# Mutating a minibinder against a NO VEIN C-terminal domain

The binder covers a mixed surface on the target, a Protein NO VEIN C-terminal domain-containing protein. That surface runs from a helix, across a strand rich in acidic residues, to a loop bearing leucine, phenylalanine and aspartate. The 88-residue minibinder meets it with its second and third helices.

Target sequence: MAEQYFIDNYNKIDIFKGGDIEDARLFGDGYDFQVSLTQNIYLAEVKGIQENSGLFRLTNNEYNKAIEYKNDYIVTLVLNLKSKPRFLTIDNPIKNLIFEKRVYKQKETTEYHLKSKIS

Starting binder: NLAEPDPGLSPAERAALVARAVAVVENELARPDLPQETRALLRGIKRRVREVPNVRELGRQIASRIEDPELRAYFLERFGFLLAERAQ

Folding the sequences together gives this model.
Amino acid sequence: MAEQYFIDNYNKIDIFKGGDIEDARLFGDGYDFQVSLTQNIYLAEVKGIQENSGLFRLTNNEYNKAIEYKNDYIVTLVLNLKSKPRFLTIDNPIKNLIFEKRVYKQKETTEYHLKSKIS
Amino acid sequence: NLAEPDPGLSPAERAALVARAVAVVENELARPDLPQETRALLRGIKRRVREVPNVRELGRQIASRIEDPELRAYFLERFGFLLAERAQ
């Protein structure tokens, strides 16, 4: 799975190398892991993409956390999940990507969907 | 409800449970043979237990949300006091 691949391989990502990870997946705080380095703390949101390119979404909690943490909120994509996985990271996804807001009236939930495929 | 204080615990009793949970985490993290997934869980518990008003509800939610049976058993063995221990 993408999250296990991240746990096993996050040290291969330059900005996370040498950091201690905290698992935040169970807490509903809008990110999957906190990565703590000597002088920096990053929030990592892991998204798996089956192919070489694709779309992903952020929940309302994830989007709001990204607004709060800006450059320290890192969307960490794991592409090619079925074959040879690779990382693609996007810091400050609110600034650097374009999302479409989708409001689901019956569920009273909001999601943010990436508008253009990323690869 | 994590946001509401546990009606069965005084603030001092909550603080004692938090201190005990932190001590368990620190003792386990000193072990050289833990998998990275377990270390990540322990670090997450340490931070979150200090933040939430209802630490026993946090323990119940963690136990219910761990999917891996071996990891859940590990959690219950080390942190079962969060779920069932009466405050004294």
């Amino acid at each position: 799975m993408a999250e296990q691949y991240f746990i096993d391989n996050y040290n291969k990502i330059d900005i996370f190398k040498g950091g201690d990870i905290e698992d935040a997946r169970l807490f509903g705080d809008g990110y999957d892991f906190q990565v703590s380095l000597t002088q920096n703390i990053y929030l990592a949101e892991v998204k798996g993409i089956q192919e070489n390119s694709g779309l992903f979404r952020l929940t309302n909690n994830e989007y709001n956390k990204a607004i709060e943490y800006k450059n320290d909120y890192i969307v960490t994509l794991v592409l090619n999940l079925k074959s040879k996985p690779r990382f693609l990271t996007i810091d400050n996804p609110i600034k650097n990507l374009i999302f479409e807001k989708r409001v689901y009236k019956q569920k009273e939930t909001t999601e943010y969907h990436l508008k253009s495929k990323i690869s | 409800n994590l946001a509401e204080p546990d009606p069965g615990l005084s603030p001092a009793e909550r603080a004692a449970l938090v201190a005990r949970a932190v001590a368990v985490v620190e003792n386990e993290l000193a072990r050289p043979d833990l998998p990275q997934e377990t270390r990540a869980l322990l670090r997450g518990i340490k931070r979150r237990v200090r933040e939430v008003p209802n630490v026993r509800e946090l323990g119940r939610q963690i136990a219910s949300r761990i999917e891996d049976p071996e990891l859940r058993a590990y959690f219950l063995e080390r942190f079962g006091f969060l779920l069932a221990e009466r405050a004294q």

All structures and binding effects described here come from calculation, not experiment. Every mutation is in the binder, and each mutant is built from and compared with the current lead, which is initially the starting design.

## 1. A40V+I45T

In helix 2, A40 rests against target I21 and D23 and forms a backbone-to-backbone hydrogen bond with D23, while I45 only grazes target F27. The mutant ranks worse and has no reliably predicted binding mode. Branched valine may crowd the close backbone approach, although the threonine could also be responsible.

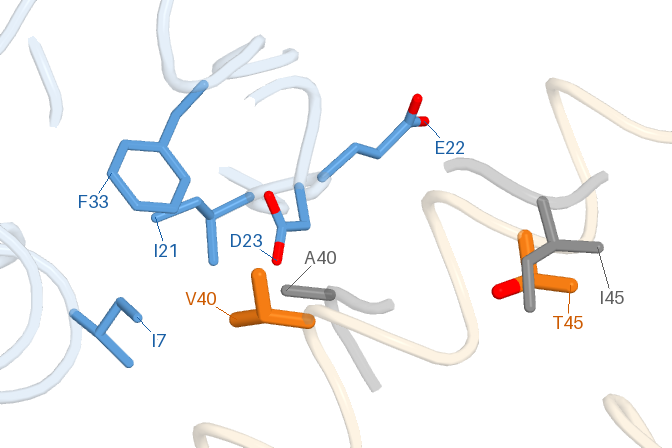
A40V+I45T near target I21, E22 and D23, with old side chains in gray, new ones in orange and target residues in blue. Throughout, dashed lines are the polar contacts of just the one model drawn; only those that persist from model to model count as bonds in the text.

## 2. R47M

R47, in helix 2, forms a salt bridge with target E22 and a hydrogen bond with target Y31. The predicted effect of methionine is strongly negative, and the binder's placement becomes uncertain. Methionine cannot donate a side-chain hydrogen bond, so it probably leaves the E22 carboxylate short of a partner.

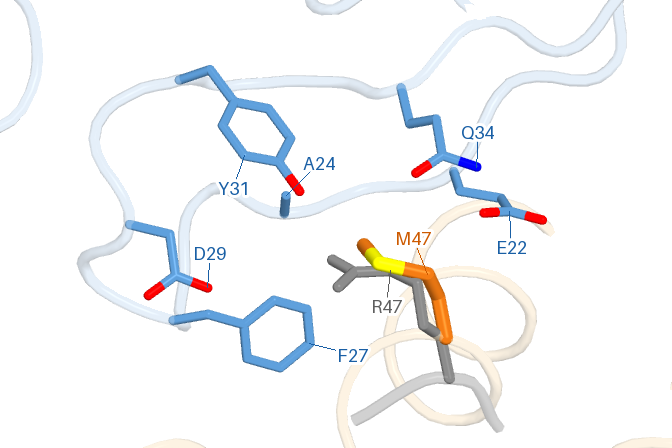
R47M with target E22, Y31 and Q34.

## 3. R43M+R65H

R43 in helix 2 lies across target D20 and E22, pairs with the charge of D20 and hydrogen-bonds to the target's I21 backbone. R65 in helix 3 leans on target L26 and hydrogen-bonds to its backbone. The pair ranks far worse, with no dependable model of the complex. Both mutations remove a long, charged hydrogen-bond donor, and either could account for the loss.

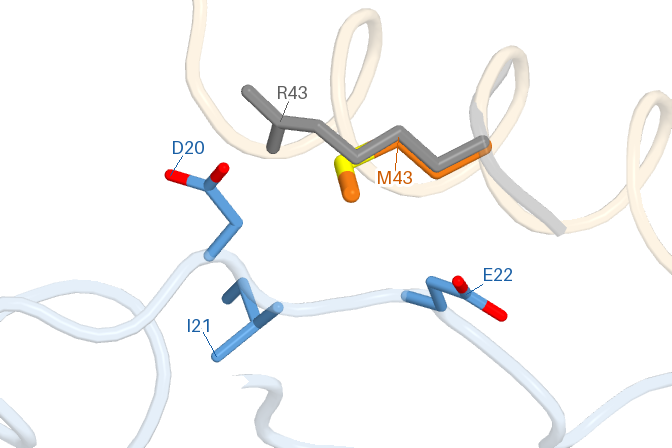
R43M, overlaid on the earlier design's pose, with target D20, I21 and E22.

## 4. E37H+R47K

E37, in helix 2, brushes target Q4, I7 and R25, and R47 engages target E22 and Y31. This combination is computed to be unfavorable, and its binding geometry is unresolved. Lysine keeps the charge but may not reproduce arginine's hydrogen bonds. Its effect cannot be separated from that of H37.

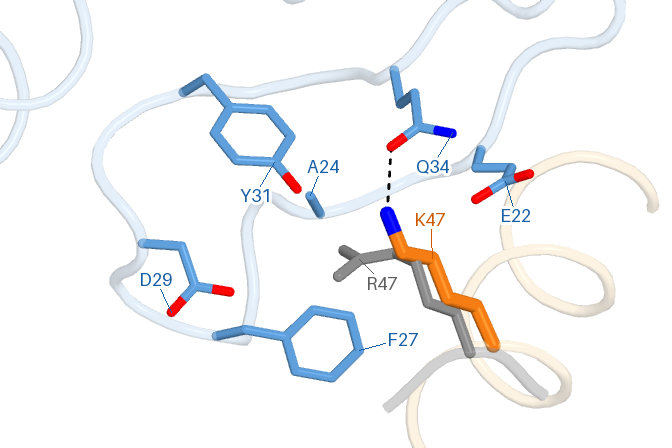
R47K with target E22, Y31 and Q34.

## 5. R48K

R48 in helix 2 lies against F27 and forms a salt bridge with D29, both in the target loop. Lysine ranks better, and the mutant becomes the current lead. K48 preserves both interactions, and binder E37 now settles against target I7. Lysine's hydrocarbon stem and charged tip suit an aromatic ring beside an acid, although the contacts do not clearly explain its advantage over arginine.

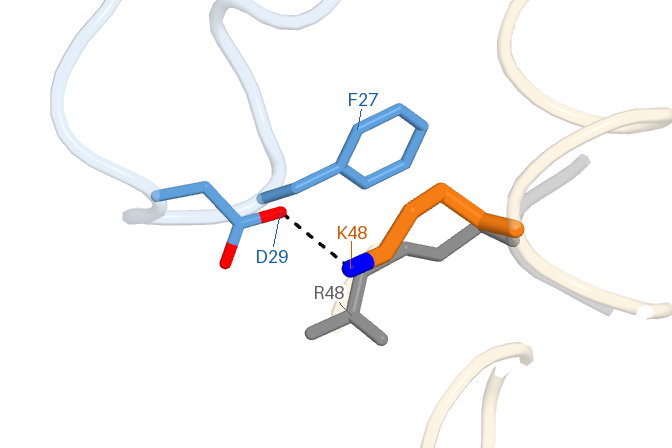
R48K with target F27 and D29.

## 6. R47H

In the current lead, R47 presses against target E22 and Q34, with a salt bridge to the former and a hydrogen bond to the latter. Histidine has a positive predicted effect and is carried forward alongside K48. H47 retains just a hydrogen bond to E22, so a salt bridge is not required here. A compact ring may supply the polar partner that methionine cannot, with less flexibility to give up than arginine or lysine.

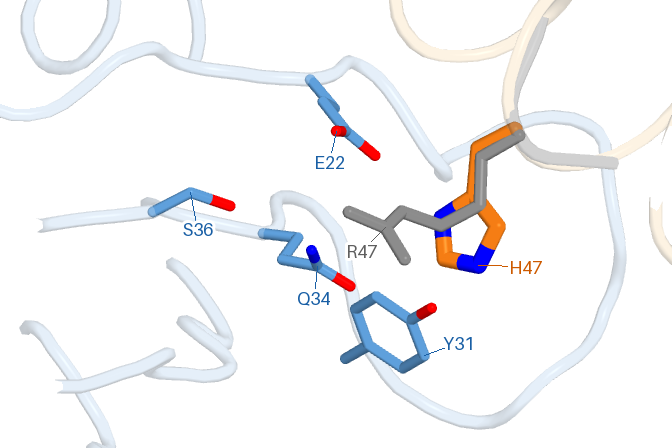
R47H with target E22, Y31 and Q34.

## 7. R65E

R65 contacts target L26 and donates a hydrogen bond to its backbone. With glutamate, the design ranks far worse and cannot be placed on the target with confidence. A carboxylate cannot donate that bond, and it probably faces repulsion from the largely acidic surface nearby.

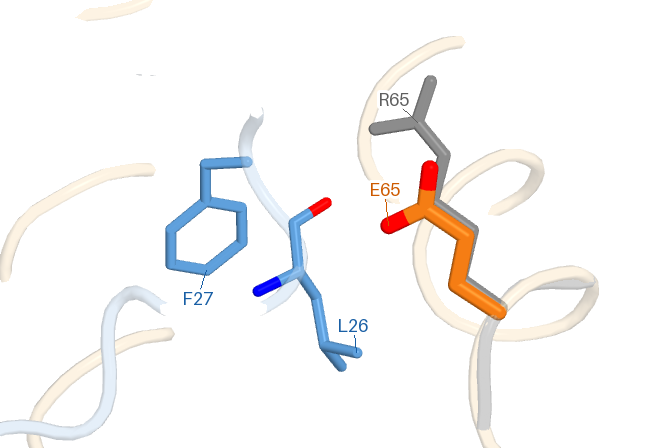
R65E, overlaid on the earlier design's pose, with target L26 and F27.

## 8. R65D

Aspartate replaces the same arginine beside target L26. It is computed to be highly unfavorable, and no trustworthy complex emerges. Like glutamate, it reverses the charge and removes the donor, and it has even less reach, which suggests that this site needs a long, basic side chain.

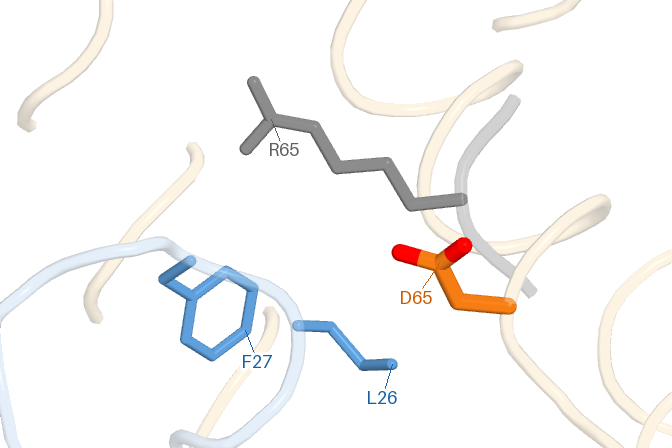
R65D with target L26 and F27.

## 9. E37L

E37 makes only glancing contact with Q4 and I7 on the target helix. The leucine mutant ranks worse. L37 skims those residues along with target D23 and R25, without fitting snugly against any. These surroundings are mostly polar, so a purely hydrophobic side chain may gain little.

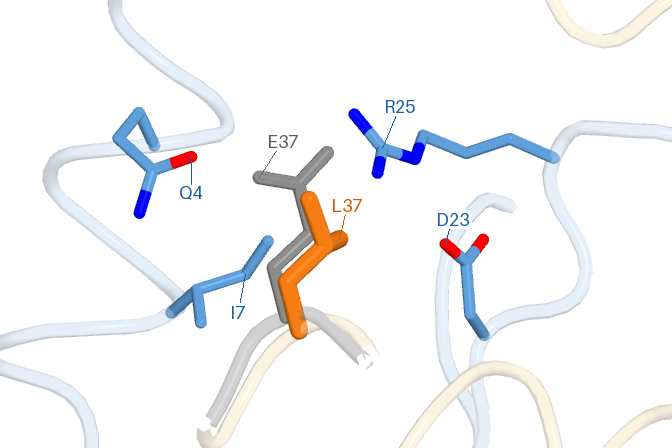
E37L with target Q4, I7, D23 and R25.

## 10. I62E

I62 in helix 3 packs against target F27, as does binder L58. For glutamate, the predicted effect is strongly negative and the bound arrangement is in doubt. The likely cost is a charge placed in the hydrophobic pocket that receives the F27 ring.

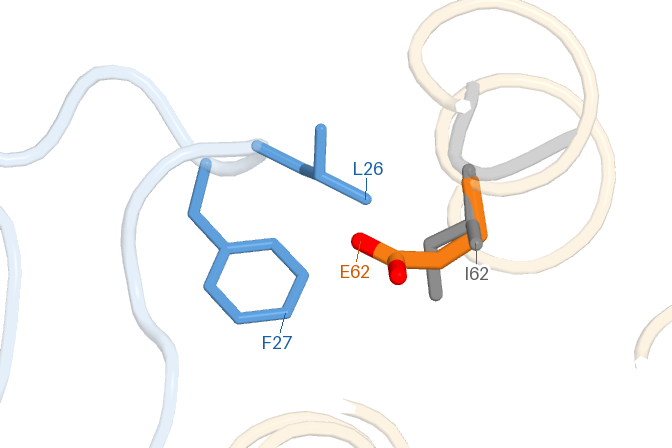
I62E, overlaid on the earlier design's pose, with target L26 and F27.

## 11. Q36S+A40V

Q36 in helix 2 rests on target I7, and A40 sits against target I21 and D23 with its backbone bonded to D23. The mutant ranks far worse and lacks a well-defined binding mode. Serine may be too short to cover I7, and valine too bulky for its site. Both mutants containing V40 rank lower, but neither isolates it.

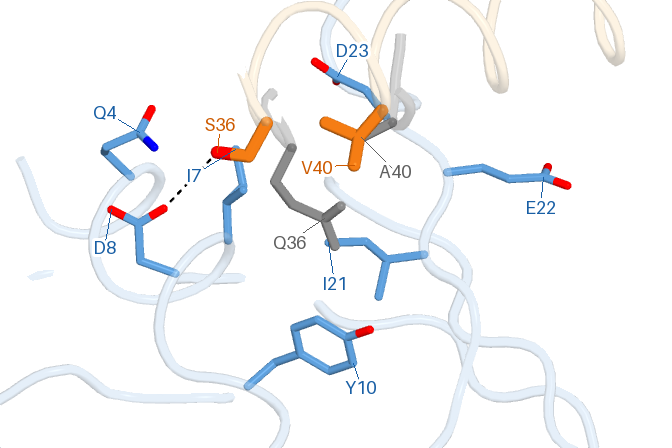
Q36S+A40V with target I7, Y10, I21 and D23.

## 12. Q36D+R43G

Q36 covers target I7, while R43 spans target D20 and E22 and hydrogen-bonds to the I21 backbone. Together, the replacements are computed to be very unfavorable, leaving the binder's position unsettled. Aspartate brings charge to a hydrophobic residue, and glycine removes the arginine side chain and may loosen the helix. Either could be the cause.

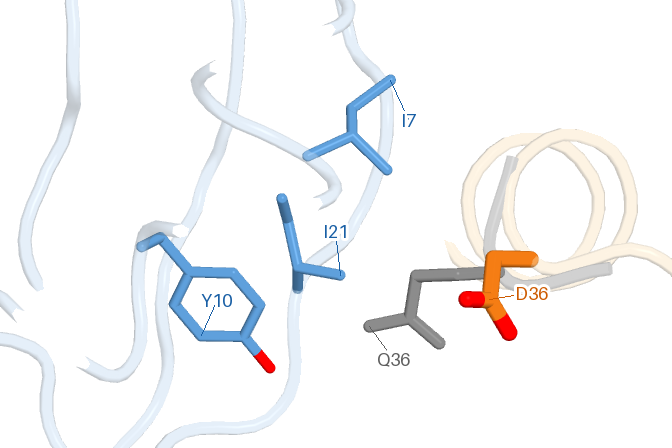
Q36D with target I7, Y10 and I21.

## 13. L41E

L41 in helix 2 lies at the fringe of target D23 and L26. Glutamate ranks far worse, and the complex is no longer modelled with confidence. So light a contact does not explain so large a loss. Repulsion from D23, or disruption of the binder's own packing, may contribute.

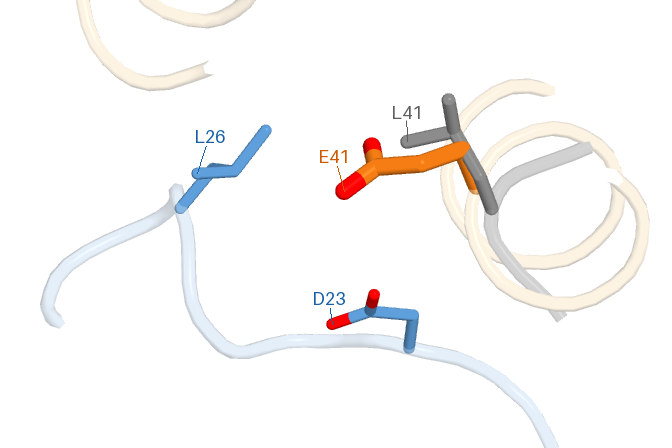
L41E, overlaid on the earlier design's pose, with target D23 and L26.

## 14. G44L+K48L

G44 in helix 2 passes close to target E22, D23 and F27 with little direct contact, and K48 engages target F27 and D29. The predicted effect is sharply negative, with no convincing placement of the binder. Leucine may not fit the space above G44, and at position 48 it cannot form the salt bridge. The two effects are not separable.

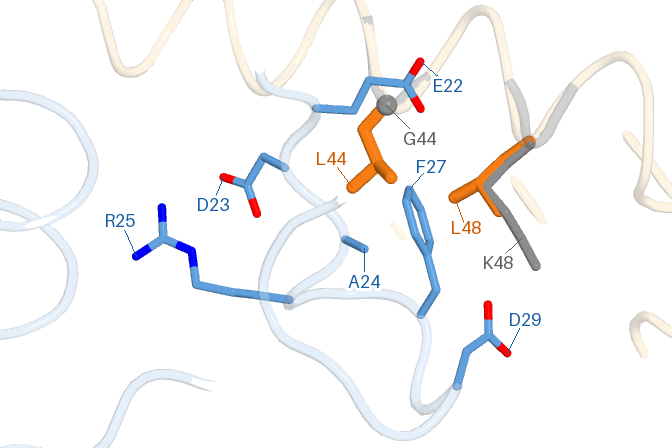
G44L+K48L, overlaid on the earlier design's pose, with target E22, D23, F27 and D29.

## 15. E37Q+L41F

Both original residues are peripheral, with E37 grazing target Q4 and I7, and L41 grazing target D23 and L26. The mutant ranks far better, and both mutations join H47 and K48 in the current lead. Q37 packs against I7, while F41 remains in only light contact with D23 and L26.

Glutamine sheds a negative charge near an acidic surface while staying polar, unlike leucine at this position. Phenylalanine may fill space or support the binder's fold. The contacts explain little of the size of the gain, and neither mutation can be credited alone.

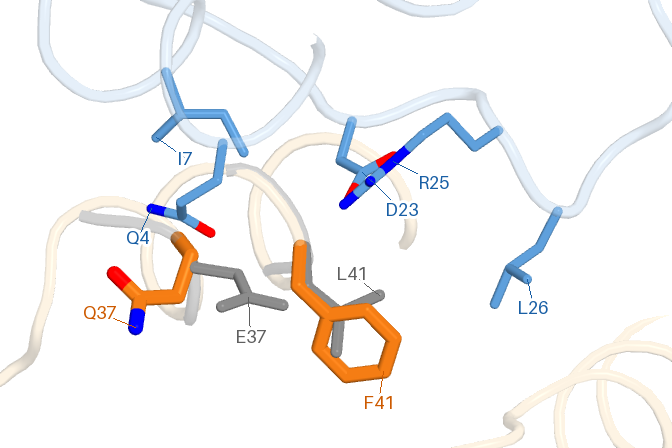
E37Q+L41F with target Q4, I7, D23 and L26.

## 16. R43H

R43 stretches over target D20 and E22 and donates a hydrogen bond to the target's I21 backbone. Histidine is computed to be unfavorable. H43 still touches E22 but loses the D20 contact and the hydrogen bond. The ring that suits position 47 appears too short here.

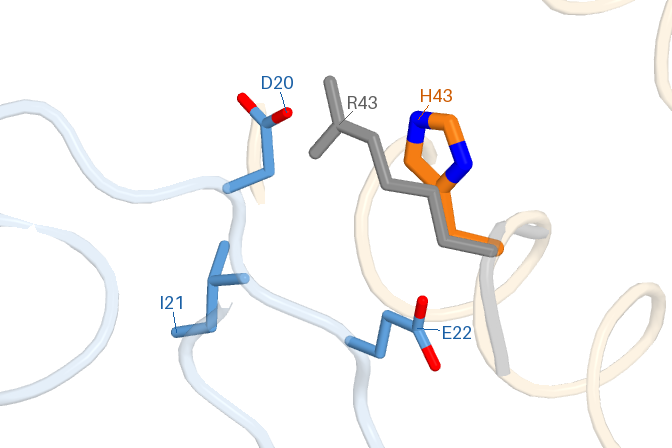
R43H with target D20, I21 and E22.

## 17. Q36M+R65K

Q36 now both rests on target I7 and hydrogen-bonds to target Y10, and R65 holds target L26. The predicted effect is about neutral, so the current lead stays. M36 gives up the Y10 bond but packs on I7 and target I21, while K65 keeps both the L26 contact and the bond to its backbone. Both sites seem to tolerate a long side chain that preserves their main role, although opposing effects could be cancelling.

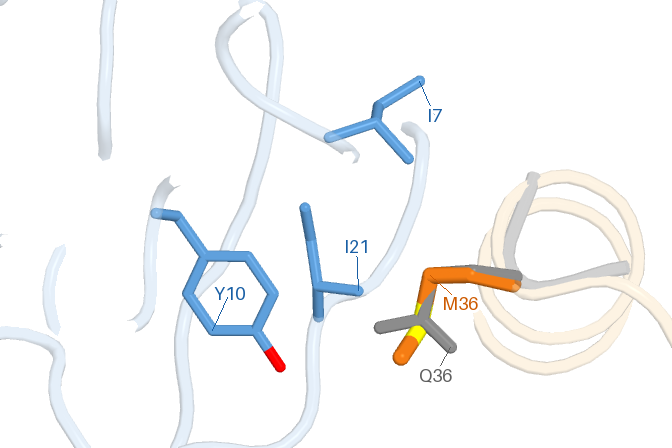
Q36M with target I7, Y10 and I21.

## 18. R43K+K48I

R43 covers target D20 and E22 and bonds to the I21 backbone, while K48 lies on target F27 and pairs with D29. This mutant ranks far worse. K43 keeps the packing and gains a salt bridge to D20, but loses the backbone bond. I48 still meets F27 but has no charge to offer D29.

Elsewhere, binder A40 no longer packs on target D23, nor binder L58 on F27. A like-charge approach between binder E51 and D29 also disappears, without rescuing the design. The lost polar links and looser packing probably outweigh the new salt bridge, though neither mutation is tested alone.

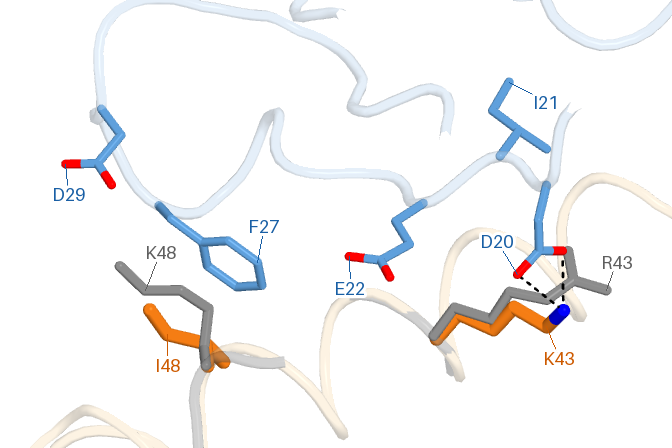
R43K+K48I with target D20, I21, E22, F27 and D29.

## 19. A40H

A40 nestles against target I21, E22 and D23, with its backbone hydrogen-bonded to D23. Histidine is computed to be strongly unfavorable. H40 keeps that bond and the I21 contact and adds a hydrogen bond to the I21 backbone, but no longer packs on E22 or D23.

Binder Q37 gains a hydrogen bond to target Q4, yet binder Q36 loses target I7 and Y10, and binder R43 loses its packing on target D20. The larger side chain probably displaces neighboring parts of the interface, which is consistent with the results for valine.

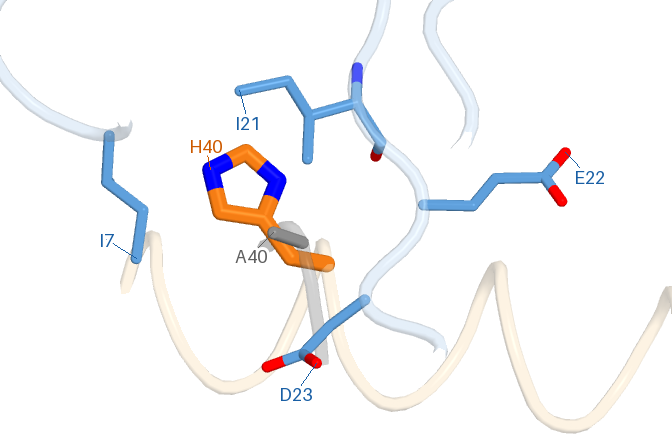
A40H with target I7, I21, E22 and D23.

## The resulting design

The best design is mutant 15, which carries E37Q+L41F+R47H+R48K. It ranks far better than the starting binder, and its interface is predicted with confidence.

Final binder: NLAEPDPGLSPAERAALVARAVAVVENELARPDLPQQTRAFLRGIKHKVREVPNVRELGRQIASRIEDPELRAYFLERFGFLLAERAQ

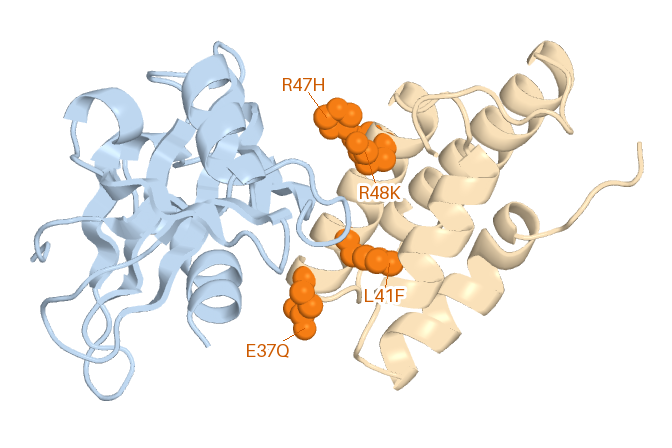
The whole final complex, with the target in pale blue, the binder in pale orange and the side chains that differ from the start as orange spheres.

## What the predictions favor at this target

Along the target strand, the predictions favor a small residue at binder position 40, where alanine allows a close backbone bond to D23. Glycine at 44 may serve a similar need for space, though the evidence is indirect. Arginine is preferred at 43, where it reaches the I21 backbone, and histidine at 47, where it hydrogen-bonds to E22.

At the target loop, F27 is best met by hydrophobic side chains, as binder L58 and I62 provide, and by lysine at 48, which also pairs with D29. Position 65 favors a long, basic donor for the L26 backbone, either arginine or apparently lysine. At the target helix, glutamines at binder positions 36 and 37 cover I7, with Q37 favored in combination with F41. Methionine appears tolerable at 36.

The predictions argue against acidic residues at binder positions 41, 62 and 65, added bulk at 40, leucine at 37 and methionine at 47. Paired mutations also caution against shortening 36 or removing the charge at 48. A new hydrogen bond or salt bridge is not expected to help when it comes at the cost of the surrounding fit.